Engineer: The target is a CBS domain protein from Clostridium.

Target sequence: MKINDIMTKEVVKINSNESINKAAKMMKEHDIGAVPVYDNDKVIGIITDRDIVVRAIADEKNSQSTTIREVMTSNPVCLNSDEAVTEAARVMSERQIRRIIVKDNEEVKGIVSLGDLAVEKIPKEEIGETLKEISIPCSPSL

Starting nanobody: EVQLVESGGGVVQPGGSLRLSCVASRIILIGSDMAWYRQTPGNQRDWLATISSNGDTIYADSVKGRFTVSRDNAKNTVYLQMNSLRPEDTALYYCRDKEHGYWGQGTLVTVSS

Structure prediction before any mutation:
């Protein structure tokens, strides 16, 4: 089973200099929890509903004046759409992340989430072991 | 508990330079996006710069070209090099672990003649 088979293919995007208020509205309108963040047609990060809550709302930041680039996760993990779903599960466990940008060459094709993996399209023994591991990544070379 | 400790603050004249350090304990910074903020009395903390786990950087427009963020993962440390300092740069400077939301206690920078 390939990442392309389970990923969310409708990808909205938002510029890093926009407000987190605009990001939240986009999440509501599209019923999504994560949005790829672009600058000059290049993906530079990902912003999630958790990012907004934890990094802005919890600090009482103004949602209309706080920019996405302040709040976003600026080191998005990317995988190719033709890679195995078990590779996505492995990377999520090693990197302690819940979402991966799916990118072929320089084009974003979708987002695969931990929830996508839990839809029972993957052998449970592989994903069950991944979900049980809680660790902080030791090296960025992984 | 996790501690982020900023240092390197002090008094400097306009046009001067300072280098701030942020050292972390009980977490490994190598996998985290780290950020610098500053705060003036009566205001919220203003974001200045972020450095990703792989070293990519992004800056607020107000400091781009004057401030540089870097990291030394072997020392579990993030730096903020501040050049061409102005009186309006006077503030408490904080580092932040964006993954977990931890803040340091801050280091005071005063730019005055």
């Amino acid at each position: 089973m390939k990442i392309n088979d389970i990923m969310t293919k409708e990808v909205v995007k938002i510029n890093s200099n926009e407000s987190i208020n605009k990001a939240a509205k986009m999440m509501k309108e599209h019923d999504i929890g994560a949005v790829p963040v672009y600058d000059n047609d290049k993906v530079i990060g990902i912003i999630t509903d958790r990012d907004i809550v934890v990094r802005a709302i919890a600090d009482e930041k103004n949602s209309q004046s706080t920019t996405i680039r302040e709040v976003m996760t600026s080191n998005p993990v990317c995988l190719n759409s033709d890679e195995a779903v078990t590779e996505a599960a492995r990377v999520m466990s090693e990197r302690q992340i819940r979402r991966i940008i799916v990118k072929d060459n320089e084009e974003v094709k979708g987002i695969v989430s931990l929830g996508d993996l839990a839809v029972e399209k993957i052998p449970k023994e592989e994903i069950g072991e991944t979900l049980k591991e809680i660790s902080i990544p030791c090296s960025p070379s992984l | 508990e996790v501690q982020l400790v900023e240092s390197g603050g002090g008094v400097v004249q306009p046009g001067g330079s300072l280098r701030l350090s942020c050292v972390a304990s009980r977490i490994i910074l190598i996998g985290s996006d780290m950020a610098w903020y500053r705060q003036t009395p009566g205001n919220q903390r203003d974001w200045l710069a972020t450095i990703s786990s792989n070293g990519d950087t992004i800056y607020a427009d107000s400091v781009k070209g004057r401030f540089t963020v870097s990291r030394d993962n072997a020392k579990n440390t993030v730096y903020l090099q501040m050049n061409s300092l102005r009186p309006e740069d006077t503030a408490l400077y904080y580092c932040r672990d964006k993954e977990h939301g931890y803040w340091g206690q801050g280091t005071l920078v005063t730019v005055s003649s």

Analyst: All structures and outcomes here come from comparing computed models of the complex, not from measurement.

Engineer: The first step is G31N/I58F, numbering sequentially along the nanobody. What do these CDR1 and CDR2 edits do?

Analyst: The start has no reliable placement on the target, so its Gly31 and Ile58 have no assignable contacts. The variant ranks higher and becomes the working design. Its Phe58 rests against target Ile44, Met72 and Ser74, while its Asn31 finds no lasting partner. The ring plausibly anchors the binder on a partly hydrophobic patch, though neither edit is tested alone.

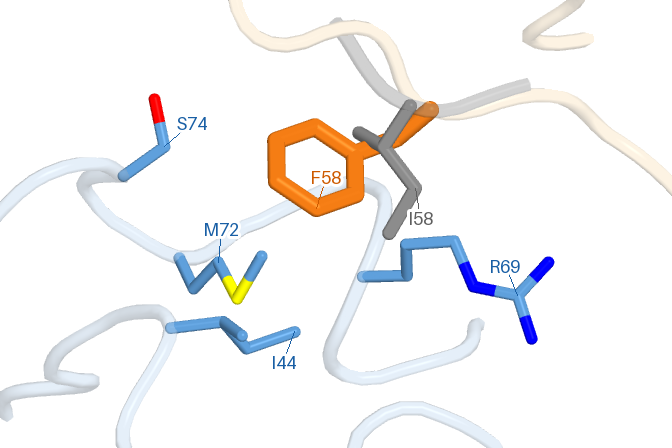
I58F beside target Ile44, Arg69, Met72 and Ser74, with the old side chain gray, the new one orange and target residues blue. Only one of the repeated predictions is pictured each time, with dashes for its possible hydrogen bonds; the text counts only contacts that most of the models share.

Engineer: What about D33N/N54T?

Analyst: Binder Asp33 hydrogen-bonds to the backbone and side chain of target Ser74, and binder Asn54 to target Asn75. The pair ranks far lower, with no dependable pose, and is dropped. A neutral amide may accept those bonds less well than aspartate, or threonine may not reach Asn75.

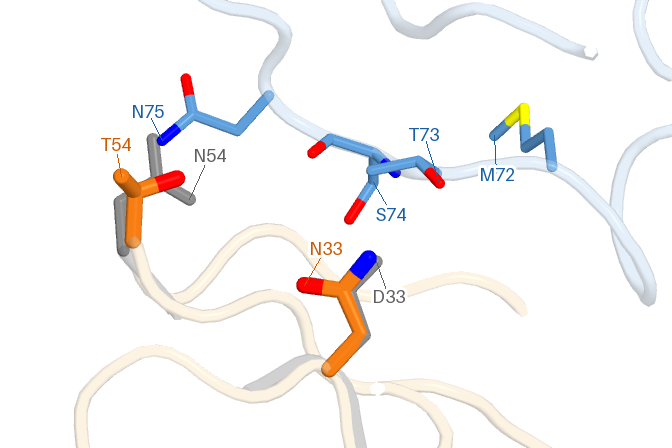
D33N/N54T overlaid on the earlier pose, with target Met72, Thr73, Ser74 and Asn75.

Engineer: And I28T/K98M?

Analyst: Binder Ile28 has no stable contact. Lys98, in CDR3, hydrogen-bonds to the target backbone at Glu70 and Met72. It also lies against target Arg55 despite their like charges, bonding to it through its own backbone. The edits are predicted to be severely damaging and are discarded. Placement becomes uncertain, perhaps because methionine's side chain cannot donate hydrogen bonds.

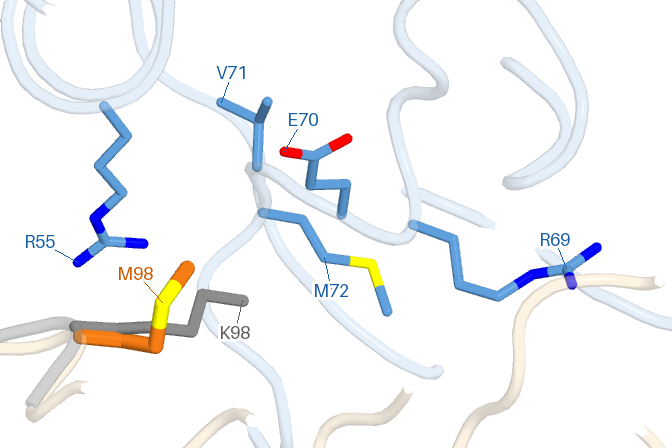
K98M overlaid on the earlier pose, with target Arg55, Glu70 and Met72.

Engineer: How does I28R/F58R fare?

Analyst: This replaces the binder's unengaged Ile28 and its ring on target Ile44, Met72 and Ser74. Predicted affinity falls sharply, so the working design stands. No clear pose emerges, and a charged group probably suits that patch poorly.

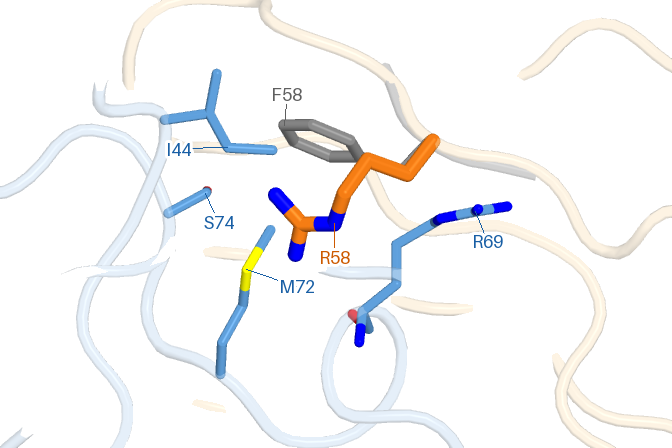
F58R overlaid on the earlier pose, with target Ile44, Arg69, Met72 and Ser74.

Engineer: What happens with D33N/Y59H?

Analyst: Binder Asp33 holds target Ser74, and the backbone of binder Tyr59 bonds to target Arg69. The combination is computed to be highly unfavorable and is left behind. It cannot be placed reliably. Since histidine could keep a backbone bond, suspicion falls on D33N.

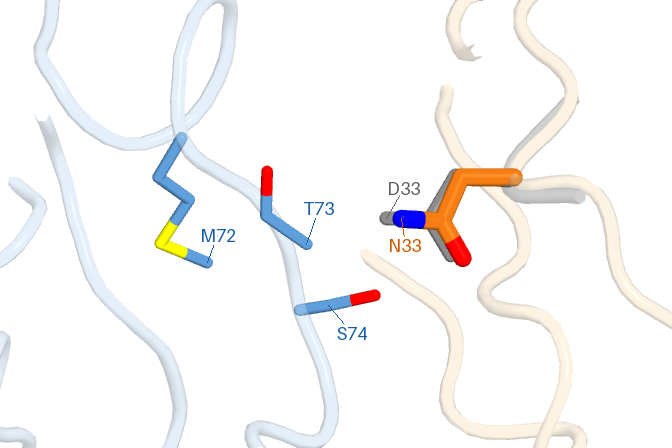
D33N overlaid on the earlier pose, with target Met72, Thr73 and Ser74.

Engineer: And R26M/K98E/Y102M?

Analyst: In the binder, Arg26 has no regular partner, Lys98 bonds to target Glu70 and Met72, and Tyr102 grazes target Pro140. This variant is predicted to bind far more weakly and is set aside. Its pose is unresolved. Glutamate might seem a match for target Arg55, but it cannot donate to backbone carbonyls, which may matter more.

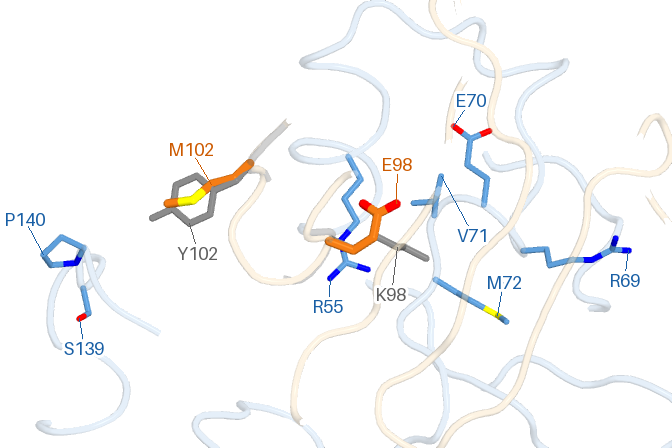
K98E/Y102M overlaid on the earlier pose, with target Arg55, Glu70, Met72 and Pro140.

Engineer: What does F58P/Y59F do?

Analyst: Binder Phe58 covers the patch around target Met72, next to the backbone bond from binder Tyr59 to target Arg69. The result ranks far lower and is not kept. No convincing pose remains, possibly because proline removes the aromatic surface and distorts the strand.

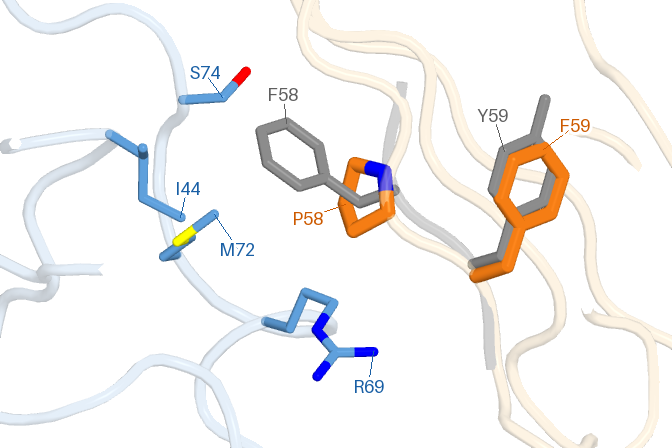
F58P/Y59F overlaid on the earlier pose, with target Ile44, Arg69, Met72 and Ser74.

Engineer: How about R26S/S52W/R96Y?

Analyst: Binder Arg26 is unengaged, binder Ser52 brushes target Ser74 and Asn75, and binder Arg96 forms a salt bridge with target Asp59. Predicted affinity falls steeply, and all three edits are dropped. The binder has no settled position. Tyrosine forfeits the charge pair, and tryptophan may crowd the target loop.

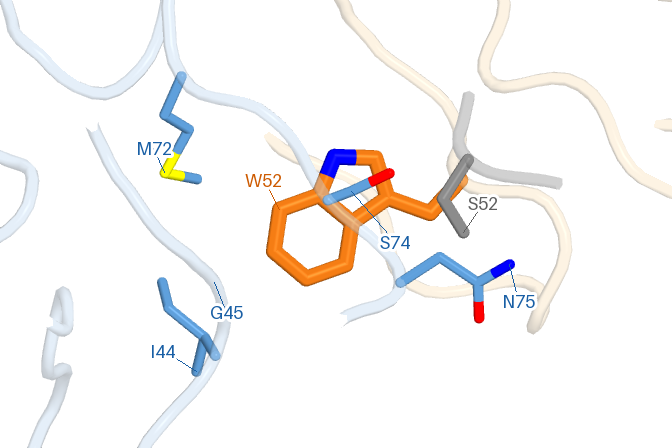
S52W with target Ile44, Gly45, Met72, Ser74 and Asn75.

Engineer: And D33L/Y59M?

Analyst: The old residues bond to target Ser74 and Arg69, respectively. These edits are computed to be strongly unfavorable, leaving the working design unchanged. The pose is again doubtful, plausibly because leucine has no side-chain oxygens to accept bonds from Ser74.

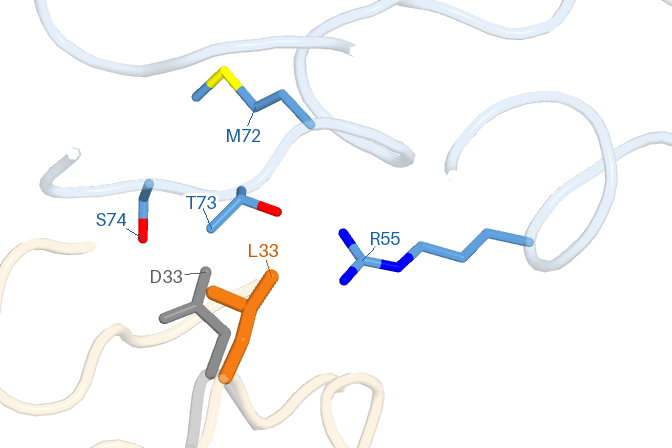
D33L overlaid on the earlier pose, with target Arg55, Met72, Thr73 and Ser74.

Engineer: What comes of R26Y/K98R?

Analyst: Binder Arg26 holds nothing steadily, whereas binder Lys98 engages target Arg55, Glu70 and Met72. The pair ranks far lower, lacks a trustworthy pose and is discarded. If position 98 is responsible, positive charge is not enough: arginine's broad tip may not fit where lysine's does.

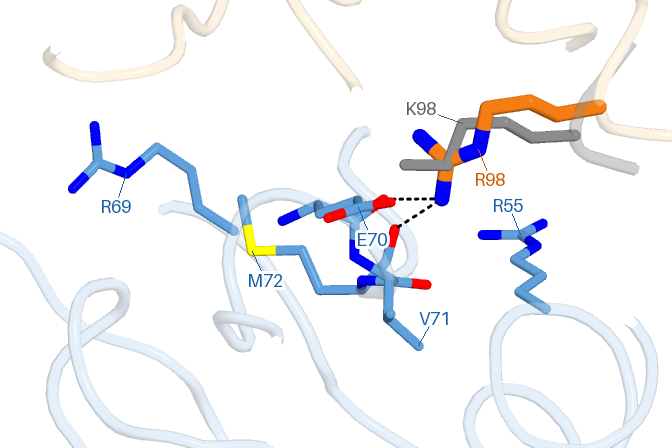
K98R with target Arg55, Glu70 and Met72.

Engineer: And D33I/K98T?

Analyst: Both old residues bond to the target backbone, Asp33 at Ser74 and Lys98 at Glu70 and Met72. Much weaker binding is predicted, so neither edit stays. Placement is unreliable, probably because isoleucine is nonpolar and threonine too short to reproduce those bonds.

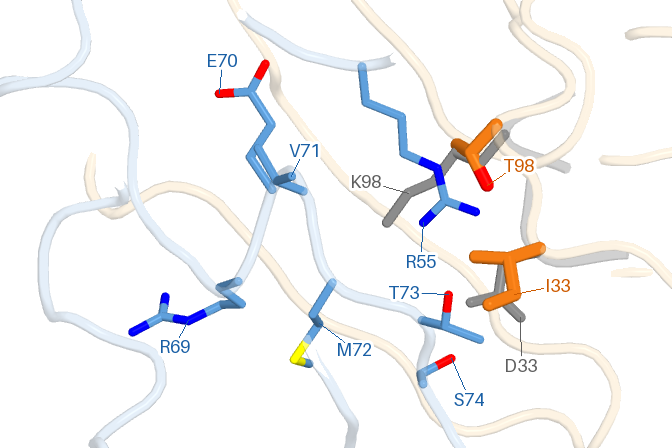
D33I/K98T overlaid on the earlier pose, with target Arg55, Glu70, Met72 and Ser74.

Engineer: What about N54Y/F58M/R96Q?

Analyst: Binder Asn54 bonds to target Asn75, binder Phe58 covers target Ile44 and Met72, and binder Arg96 pairs with target Asp59. The set is predicted to be very damaging and is rejected. Without a credible pose, I can only suspect the loss of the flat ring at 58, the salt bridge, or both.

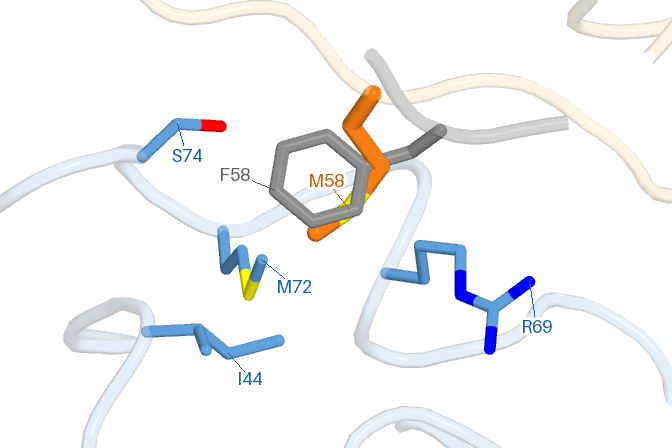
F58M with target Ile44, Arg69, Met72 and Ser74.

Engineer: How does S52G/H100K fare?

Analyst: Binder Ser52 skims target Ser74 and Asn75, and binder His100 skims target Ser141 and Leu142. The edits are predicted to be advantageous and join the working design. Its Gly52 just reaches target Ser74, its Lys100 grazes target Pro140, and its Asn54 loses the hydrogen bond to target Asn75. These contacts do not explain the gain.

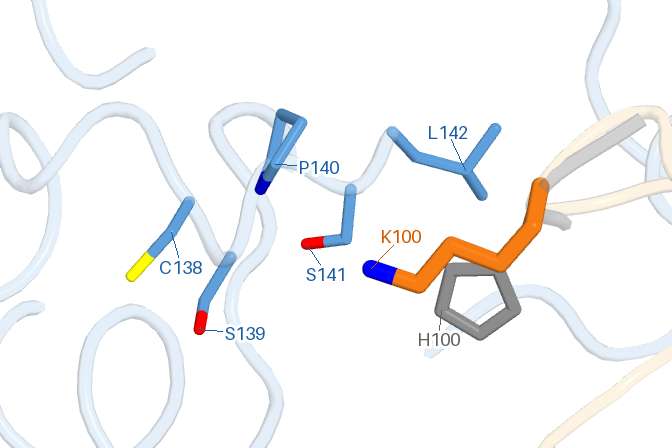
H100K with target Cys138 through Leu142.

Engineer: And I28T/I30R/N54F?

Analyst: Neither binder isoleucine has a lasting contact, and binder Asn54 still leans on target Asn75. Predicted affinity rises, and all three edits carry forward. Binder Thr28 and Arg30 remain unengaged, but Phe54 lies against target Pro76, Val77 and Arg95, and binder Asn31 now meets target Gln96. The ring probably buries more nonpolar surface, although the CDR1 edits may help by reshaping their loop.

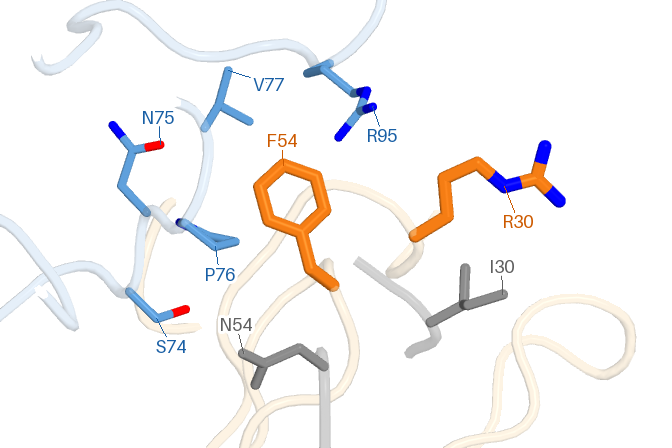
I30R/N54F with target Ser74, Asn75, Pro76, Val77 and Arg95.

Engineer: What does S32D/Y59F do?

Analyst: Binder Ser32 has no stable partner, and binder Tyr59 by now only brushes target Arg69. The variant ranks higher and becomes the working design. Its Asp32 makes no persistent contact, while its Phe59 regains the backbone bond to Arg69. Any benefit from that side chain is presumably indirect, and the two edits cannot be separated. Y59F's presence here suggests that proline was the problem in F58P/Y59F.

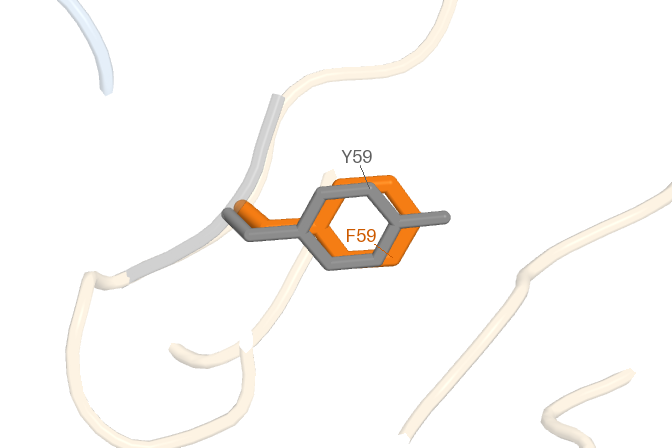
Y59F, with no target residue near enough to draw.

Engineer: Which design is best overall?

Analyst: The one carrying I28T/I30R/G31N/S32D/S52G/N54F/I58F/Y59F/H100K. It ranks far higher than the start, and its interface is modelled with confidence.

Final sequence: EVQLVESGGGVVQPGGSLRLSCVASRITLRNDDMAWYRQTPGNQRDWLATIGSFGDTFFADSVKGRFTVSRDNAKNTVYLQMNSLRPEDTALYYCRDKEKGYWGQGTLVTVSS

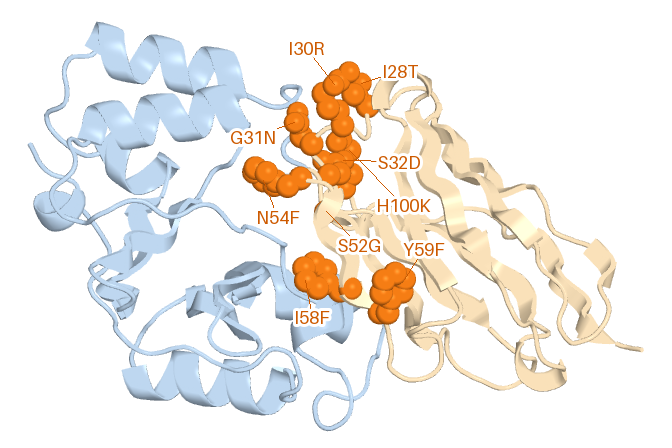
The final complex, with the target pale blue, the binder pale orange and side chains that differ from the start as orange spheres.

Engineer: So what does this target want from a binder?

Analyst: The predictions favor precise polar partners for the target's exposed backbone: binder Asp33 for target Ser74, and binder Lys98 for target Glu70 and Met72. They also favor two aromatic rings in CDR2, Phe58 against target Ile44, Arg69, Met72 and Ser74, and Phe54 against target Pro76, Val77, Arg95 and Ile97.

Complementary charges surround these, with binder Arg96, Glu99 and Asp61 pairing with target Asp59, Arg55 and Arg69, respectively. The unedited framework also takes part: its Tyr37 and Trp47 meet target Glu70, and its Gln44 and Arg45 bond to target Glu60 and Lys61.

The predictions argue against replacing binder Asp33, Phe58, Arg96 or Lys98, even with similar residues. Every variant that does so ranks far lower, though each carries other edits too, so the blame on any one position remains an inference.